# Side-chain edits in a minibinder against ribosomal protein uS17

Target, bacterial small ribosomal subunit protein uS17: MTDRGIKKKLTGTVVSNRMDKTAVVMVERLTRHPLYGKYFRRHSRFFAHDPDNGCAIGDQVRIIESRPLSRLKRWRVLEIVKKAAQEVQ

Starting design, an 89-residue minibinder: DEEEIAAMSIEEVVVALMIIGAEAFELLERGRKREAIRRLRRKLRSYMRAGLLSPKYFNRMVEAVRNGDFDAYQEAVEESEMYLYALAQ

Predicted structure:
Amino acid sequence: MTDRGIKKKLTGTVVSNRMDKTAVVMVERLTRHPLYGKYFRRHSRFFAHDPDNGCAIGDQVRIIESRPLSRLKRWRVLEIVKKAAQEVQ
Amino acid sequence: DEEEIAAMSIEEVVVALMIIGAEAFELLERGRKREAIRRLRRKLRSYMRAGLLSPKYFNRMVEAVRNGDFDAYQEAVEESEMYLYALAQ
């Protein structure tokens, strides 16, 4: 029986914060090519709601599947796991 | 703005393609399908003219928006990314 009500969580890196209240989060996975048998990296990018605009490019964040208030934003930033090492320039 | 696009990294291109798609799907949700397709094609064509988007993936992205299928749009972007990296080798 599949778990109803359990929302998926993913961890990824913020690659864009240009959209207001929205972070673009890249989630990397290793995928095995069915013909070549070698692993390669595949990057999926998700739009996550970030109401405080708190995410910076390079931050590692955990995102959670949210109620579909919008077809584009099916994810929400749950927490910043690790801040990018940035200096103000 | 082909010169600015031609200078973009593959990561920058992929993020831009995802944001362009998000804008198109927002217009779809507002019932503005013709405008969504028109704007999408115009913006994607700039990337194609710059050599950073093949006609194959351009067509798949347009069809995904026409069908209201964001997952298909994202898959096309991911495969376009893999194609671009393969060209860079």
């Amino acid at each position: 029986m599949t778990d109803r009500g359990i929302k998926k969580k993913l961890t990824g890196t913020v690659v864009s914060n240009r959209m207001d209240k929205t972070a673009v989060v890249m989630v990397e996975r290793l995928t095995r090519h069915p013909l070549y048998g070698k692993y390669f990296r595949r990057h999926s990018r998700f739009f996550a709601h970030d109401p405080d605009n708190g995410c910076a490019i390079g931050d590692q964040v955990r995102i959670i599947e949210s109620r579909p208030l919008s077809r584009l934003k099916r994810w929400r930033v749950l927490e910043i796991v690790k801040k990018a090492a940035q200096e103000v320039q | 703005d082909e010169e600015e696009i031609a200078a973009m990294s593959i990561e920058e291109v992929v993020v831009a393609l995802m944001i362009i798609g998000a804008e198109a799907f927002e217009l779809l949700e507002r019932g503005r399908k013709r405008e969504a397709i028109r704007r999408l094609r115009r913006k994607l064509r700039s990337y194609m003219r710059a050599g950073l988007l093949s006609p194959k993936y351009f067509n798949r992205m347009v069809e995904a928006v026409r069908n209201g299928d964001f997952d298909a749009y994202q898959e096309a972007v991911e495969e376009s990314e893999m194609y671009l990296y393969a060209l860079a080798q």

The site lies on the target's β-strands and adjoining loops. The strands present nonpolar side chains, including V15, V24, F40 and F47, alongside the polar, basic stretch R41, R42, H43, S44 and R45. The target's loops add R18, M19 and the segment from S70 to K73. The starting design meets this surface with helices 2 and 5.

All structures and binding effects described here are computed predictions, not measurements. Each mutant is made from, and compared with, the current lead, meaning the best design up to that point.

## M18V and E79H

With M18V and E79H, the binder is predicted to grip the target worse than the starting design. Binder M18, on helix 2, rests against target R45 and F47, while E79, on helix 5, only grazes target R42. The mutant cannot be placed reliably, so its contacts are unknown. Valine lacks methionine's reach, and histidine removes a negative charge near an arginine; either could account for the loss.

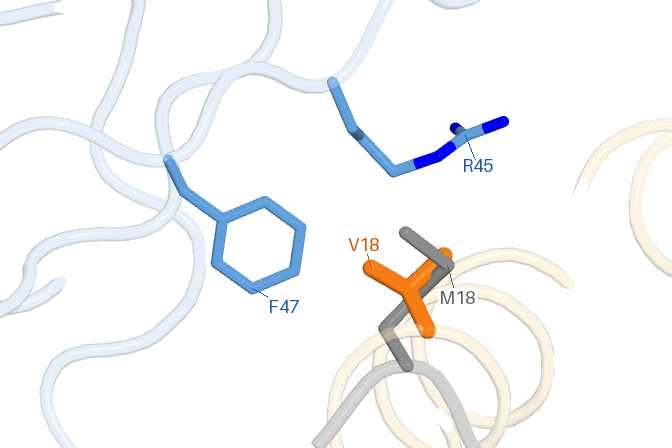
M18V beside target R45 and F47, with the old side chain in gray, the new one in orange and target residues in blue. Throughout, dashed lines are the polar contacts of just the one model drawn; the text goes by what most predictions agree on, which may be fewer bonds.

## E11D and E79P

The mutant carrying E11D and E79P underperforms the current lead in the prediction. Binder E11, on helix 2, forms a salt bridge with target R45, which the shorter aspartate may struggle to reach. Proline at 79 lacks a backbone NH and could distort helix 5. No dependable model of the complex emerges, and the two effects cannot be separated.

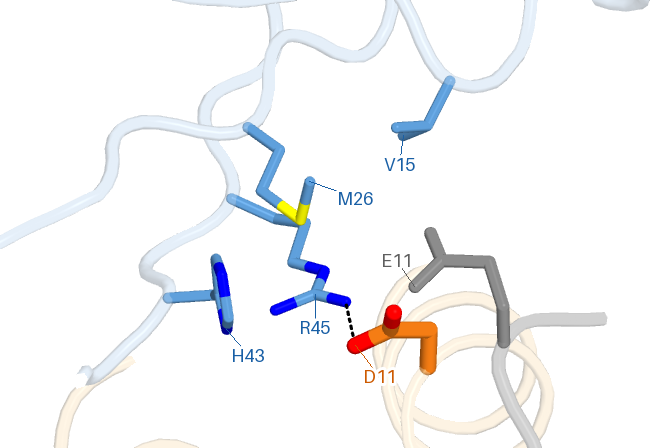
E11D with target V15, M26, H43 and R45.

## E81W

E81W reduces predicted binding relative to the current lead. Binder E81, on helix 5, makes a hydrogen bond to target H43 and a salt bridge with target R45. Where the tryptophan sits is uncertain, but a bulky, neutral ring cannot replace the charge pairing, which probably contributes to the loss. The starting design remains the lead.

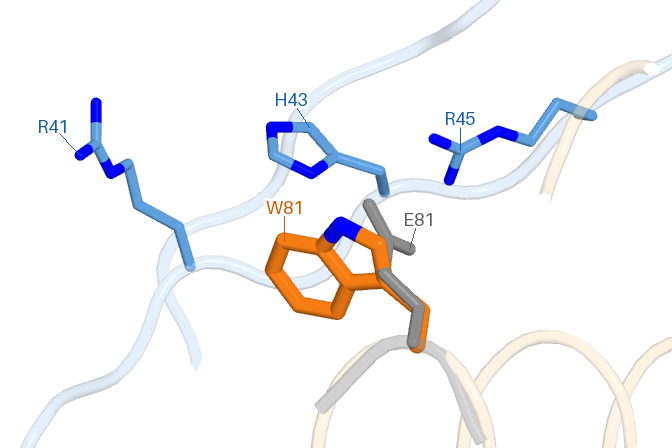
E81W with target R41, H43 and R45.

## A22Y

Consider A22Y. Relative to the current lead, the computed affinity for the target is raised. Alanine at this helix 2 position touches only target F47, whereas tyrosine lies against target M19, F47 and L72. The ring appears to fill a hydrophobic patch that a methyl group leaves mostly uncovered.

Elsewhere, binder E81 loses its hydrogen bond to target H43, and binder M82 its contact with target F40. The new packing seems to outweigh both losses, and A22Y is carried forward.

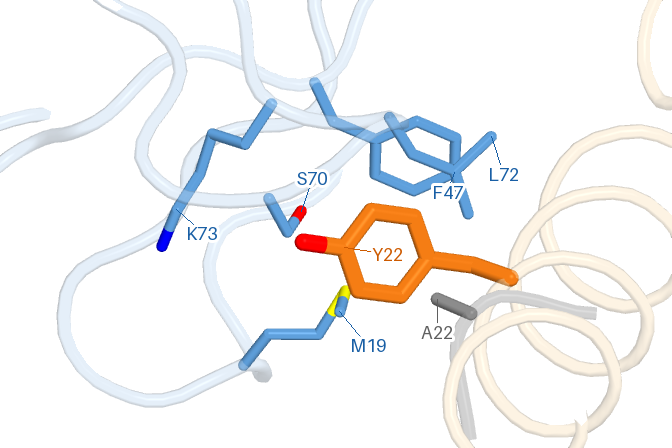
A22Y with target M19, F47, S70, L72 and K73.

## E78L

With E78L, the binder is expected to bind much less tightly. In the current lead, E78 on helix 5 lies along target R42, forms a salt bridge with it and hydrogen bonds to target S44. Leucine is of similar size but can make neither polar interaction, and the mutant has no well-defined bound position. This part of the strand appears to need the carboxylate itself, beyond the bulk of a side chain.

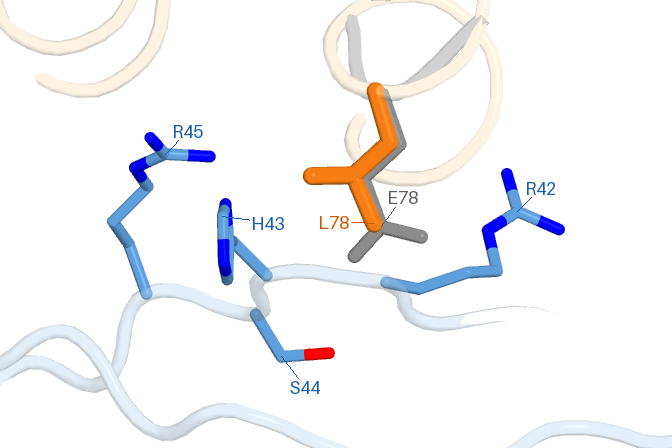
E78L, laid onto the earlier design's pose, with target R42, H43, S44 and R45.

## I19W

Carrying I19W, the binder forms a modelled interaction that is weaker than that of the current lead. Binder I19, on helix 2, sits against target R18, M19 and V24. Tryptophan keeps these partners, extends to target S16, T22 and F47, and hydrogen bonds to S16. Binder E23 also gains a salt bridge with target R18, and binder E78 a contact with target H43.

The contacts do not explain the decline. The large ring may be accommodated at some cost in fit, and isoleucine is retained.

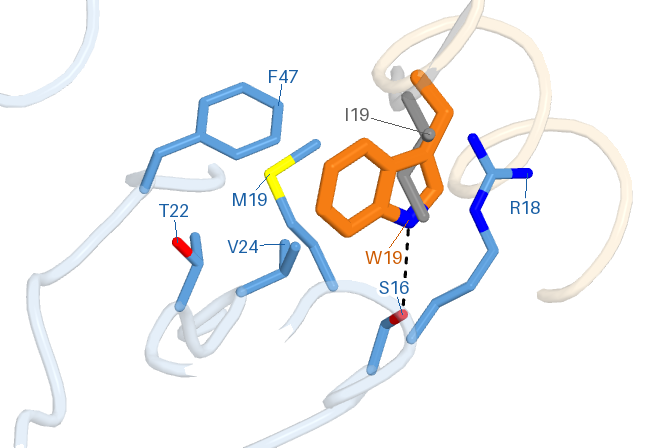
I19W with target S16, R18, M19, T22, V24 and F47.

## V15T

With V15T, the binder is predicted to hold the target better. Binder V15, on helix 2, packs against the target's own V15. Threonine has nearly the same branched shape and preserves that contact, while adding a hydrogen bond to target R45. The position borders both a nonpolar and a charged side chain, which plausibly suits a residue bearing a methyl and a hydroxyl. The current lead now carries V15T and A22Y.

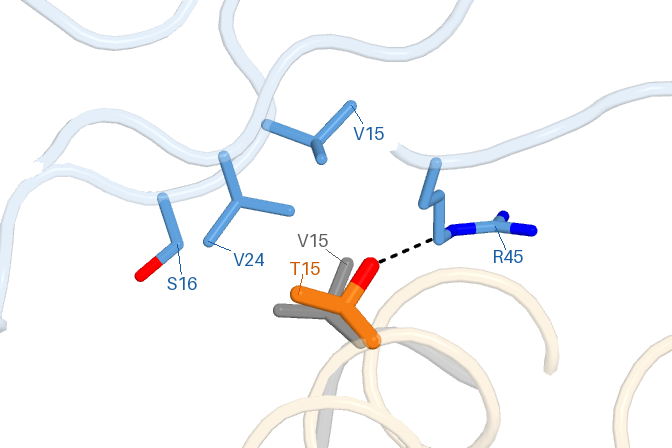
Binder edit V15T with target V15, S16, V24 and R45.

## F25W and Q74E

Assessed together, F25W and Q74E give a binder predicted to fall far short of the current lead. Binder F25, on helix 2, contacts target L72, and Q74, on helix 5, hydrogen bonds to the backbone of target R45. The mutant yields no trustworthy arrangement. Tryptophan may be too large for the space beside the leucine, and glutamate cannot donate a hydrogen bond as glutamine can. Neither edit is tested alone.

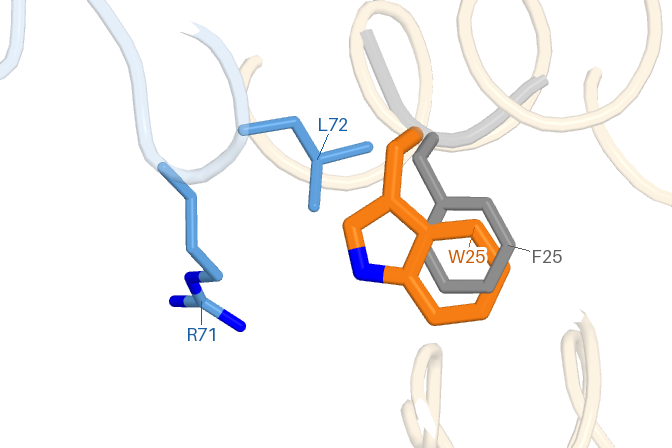
F25W with target R71 and L72.

## E29W

The computed effect of E29W is to reduce binding. Binder E29, on helix 2, hydrogen bonds to the backbone of target R71 and leans on target L72. Tryptophan touches both loop residues but gives up the hydrogen bond. Its packing apparently does not repay that loss.

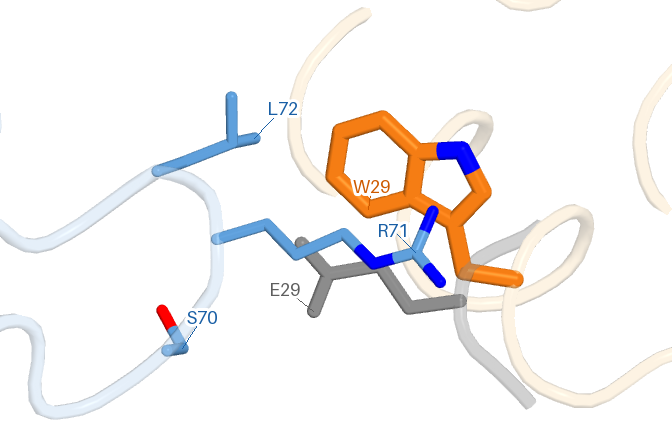
E29W with target S70, R71 and L72.

## E29Y

Consider E29Y. Predicted affinity is about the same as that of the current lead. Like tryptophan, tyrosine lies against target R71 and L72 without the backbone hydrogen bond that glutamate makes. The contacts do not distinguish the two rings, although the smaller one may fit the loop well enough to offset the missing bond. The current lead keeps E29.

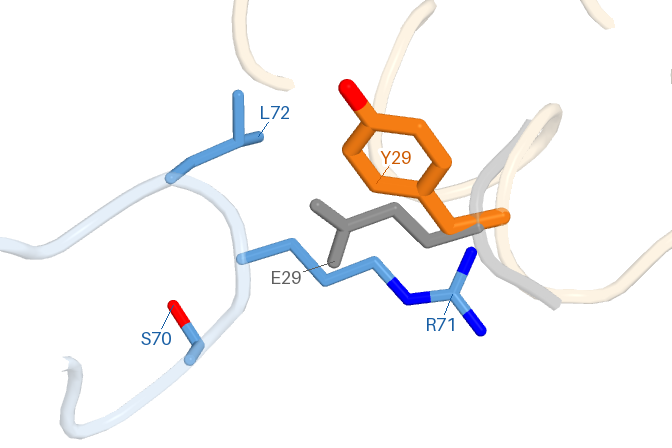
E29Y with target S70, R71 and L72.

## Y22M and E79D

With Y22M and E79D, the binder is expected to bind less tightly. Methionine at 22 reaches the same target residues as tyrosine: M19, F47 and L72. Aspartate at 79 turns a marginal contact with target R42 into a salt bridge. These contacts alone do not account for a loss. A flexible methionine may cover the hydrophobic patch less well than a rigid ring, but the paired edits leave the cause open, and neither is kept from this mutant.

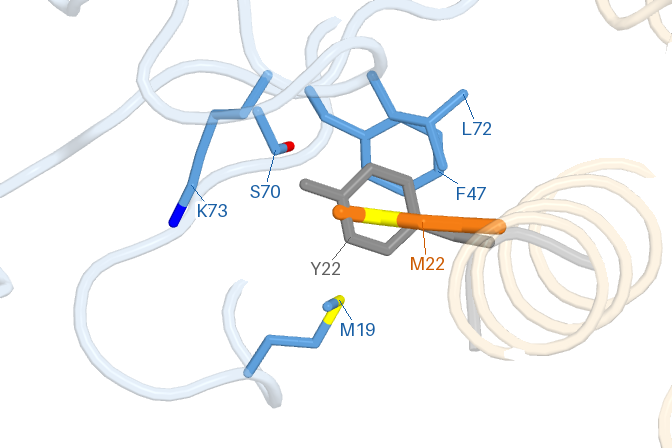
Y22M with target M19, F47, S70, L72 and K73.

## V14I and F70I

Carrying V14I and F70I, the binder forms a predicted interaction far weaker than that of the current lead. At position 14 on helix 2, isoleucine rests against target R45 as valine does. Binder F70, on helix 5, spans target F47 and L72, whereas isoleucine there reaches only L72. Binder E29 also loses its contact with target L72.

Loss of the aromatic contact with target F47 is a plausible cause, though the added bulk at position 14 may contribute.

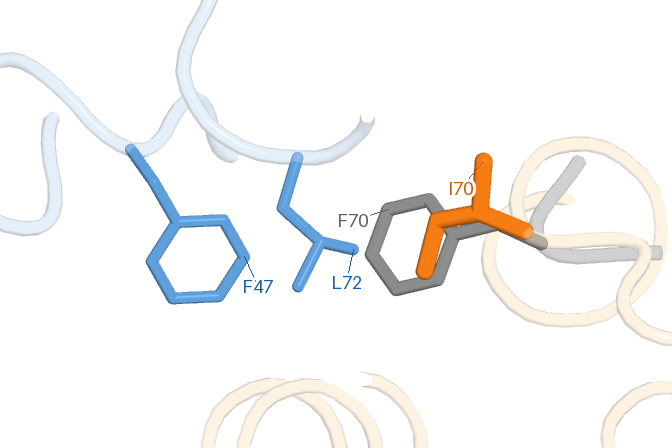
F70I with target F47 and L72.

## E29S

With E29S, the modelled grip on the target is worse. Serine touches target R71 but retains neither glutamate's hydrogen bond to that residue's backbone nor its packing against target L72. It is probably too short. Taken with the aromatic mutants, this suggests that binder position 29 needs enough length to reach the loop, together with either a hydrogen bond or a well-fitting ring.

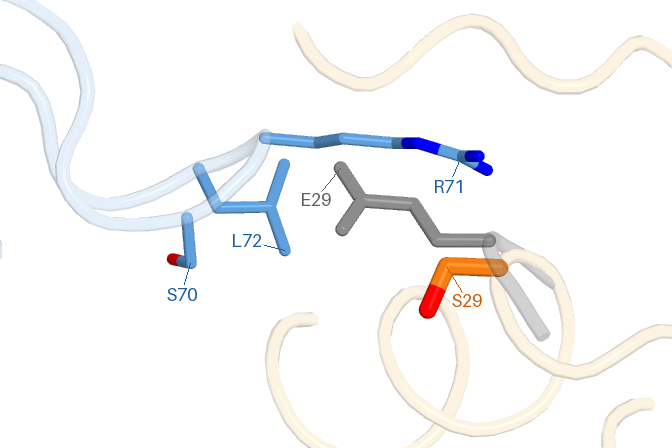
E29S with target S70, R71 and L72.

## E75K

The E75K mutant is predicted to underperform the current lead by a wide margin. Binder E75, on helix 5, forms a salt bridge with target R42, the arginine that also pairs with binder E78. Lysine reverses the charge, presumably replacing attraction with repulsion. The mutant's placement is too uncertain to show this directly.

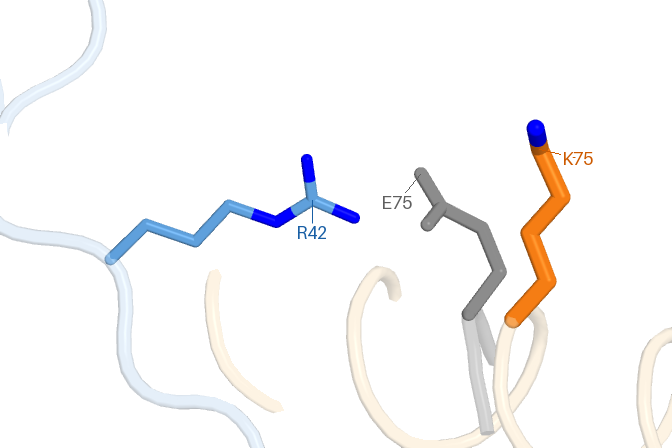
E75K with target R42.

## V14Y

Relative to the current lead, V14Y sharply reduces predicted binding. Binder V14 sits against target R45, which is also engaged by binder T15, M18 and E81. No reliable bound structure results for the mutant. A tyrosine ring may simply not fit in this crowded region, and could disturb several interactions with the arginine at once.

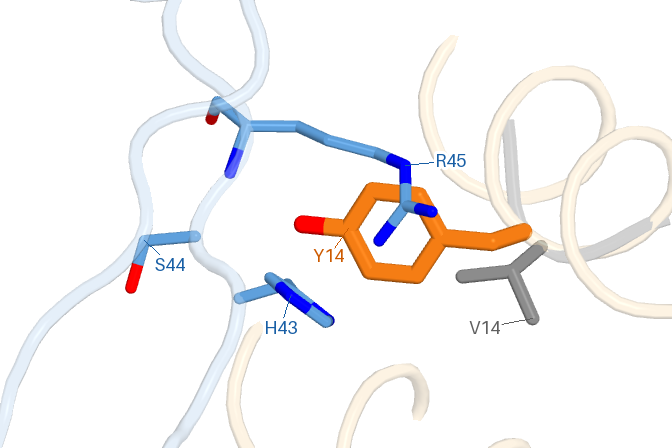
V14Y, laid onto the earlier design's pose, with target H43, S44 and R45.

## E78T

Consider E78T. The computed affinity is greatly lowered relative to the current lead, and the mutant's position on the target is unresolved. Threonine can form hydrogen bonds, but it is short and uncharged, and so is unlikely to replace a glutamate that engages both target R42 and S44. Since leucine also fares much worse, the position appears to need length and negative charge together.

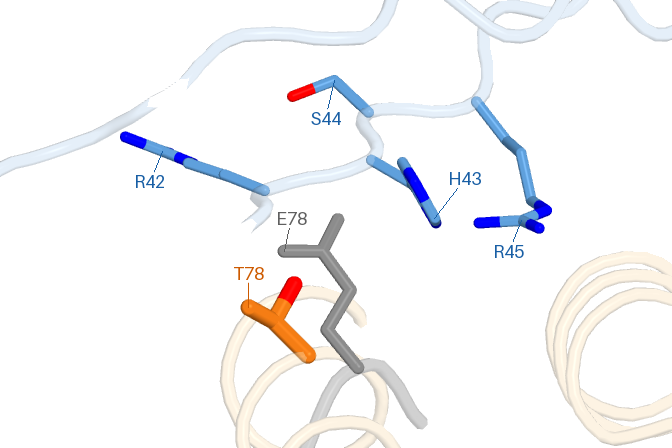
E78T with target R42, H43, S44 and R45.

## V14S and E79D

With V14S and E79D, the binder is expected to bind more tightly. Serine at 14 only brushes target R45, against which valine packs. At 79, glutamate's slight contact with target R42 gives way to an aspartate salt bridge, and binder M82 gains a contact with the same arginine.

Closer engagement of target R42 may explain the gain, as may reduced crowding around target R45. E79D forms the same bridge in the less favorable mutant with Y22M, and neither V14S nor E79D is tested alone, so the credit belongs to the pair. Both are carried forward.

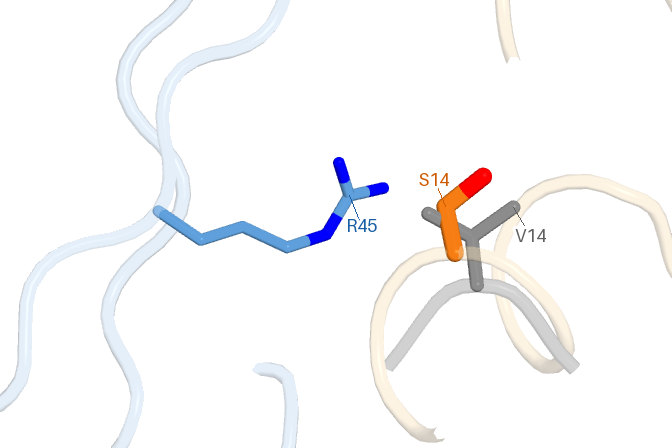
V14S with target R45.

## The design with V14S, V15T, A22Y and E79D

Best design of the series: DEEEIAAMSIEEVSTALMIIGYEAFELLERGRKREAIRRLRRKLRSYMRAGLLSPKYFNRMVEAVRNGDFDAYQEAVEDSEMYLYALAQ

This design is predicted to bind far better than the starting design, and its interface is modelled with confidence. Helix 2 covers the target's nonpolar patch and reaches the loop at target R71 and L72, where binder G68 adds a backbone hydrogen bond to R71. Helix 5 contributes F70 to the same patch and lays its acidic side chains along the basic strand, with binder M82 against target F40 and R42.

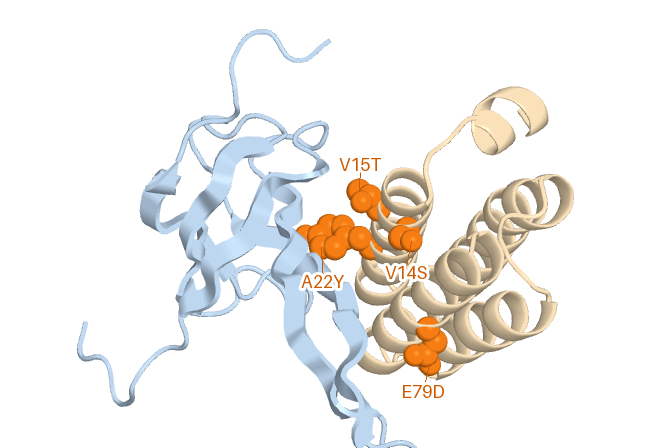
The final complex, with the target in pale blue, the binder in pale orange and the side chains that differ from the start as orange spheres.

## What uS17 wants from a binder

The predictions favor aromatic cover for the patch formed by target M19, F47 and L72. Binder Y22 and F70 provide it, supported by M18, I19 and F25. The evidence is clearest at position 22, where tyrosine alone improves on alanine.

Along the basic strand, they favor carboxylates: binder E75, E78 and D79 toward target R42, and E81 toward target R45. Single edits at 75 and 78 carry large predicted penalties. Beside target R45, small hydroxyl-bearing residues are favored, with threonine at binder position 15 supplying both packing and a hydrogen bond, and serine at 14 supported only in combination with D79. At the target's R71 loop, binder position 29 is served about equally by glutamate and tyrosine.

The predictions argue against removing or reversing the charges at binder positions 75, 78 and 81, placing tyrosine at 14, shortening 29 to serine, or introducing tryptophan at 19, 29 or 81. They favor side chains matched to the local space and charge over those that merely touch more of the target.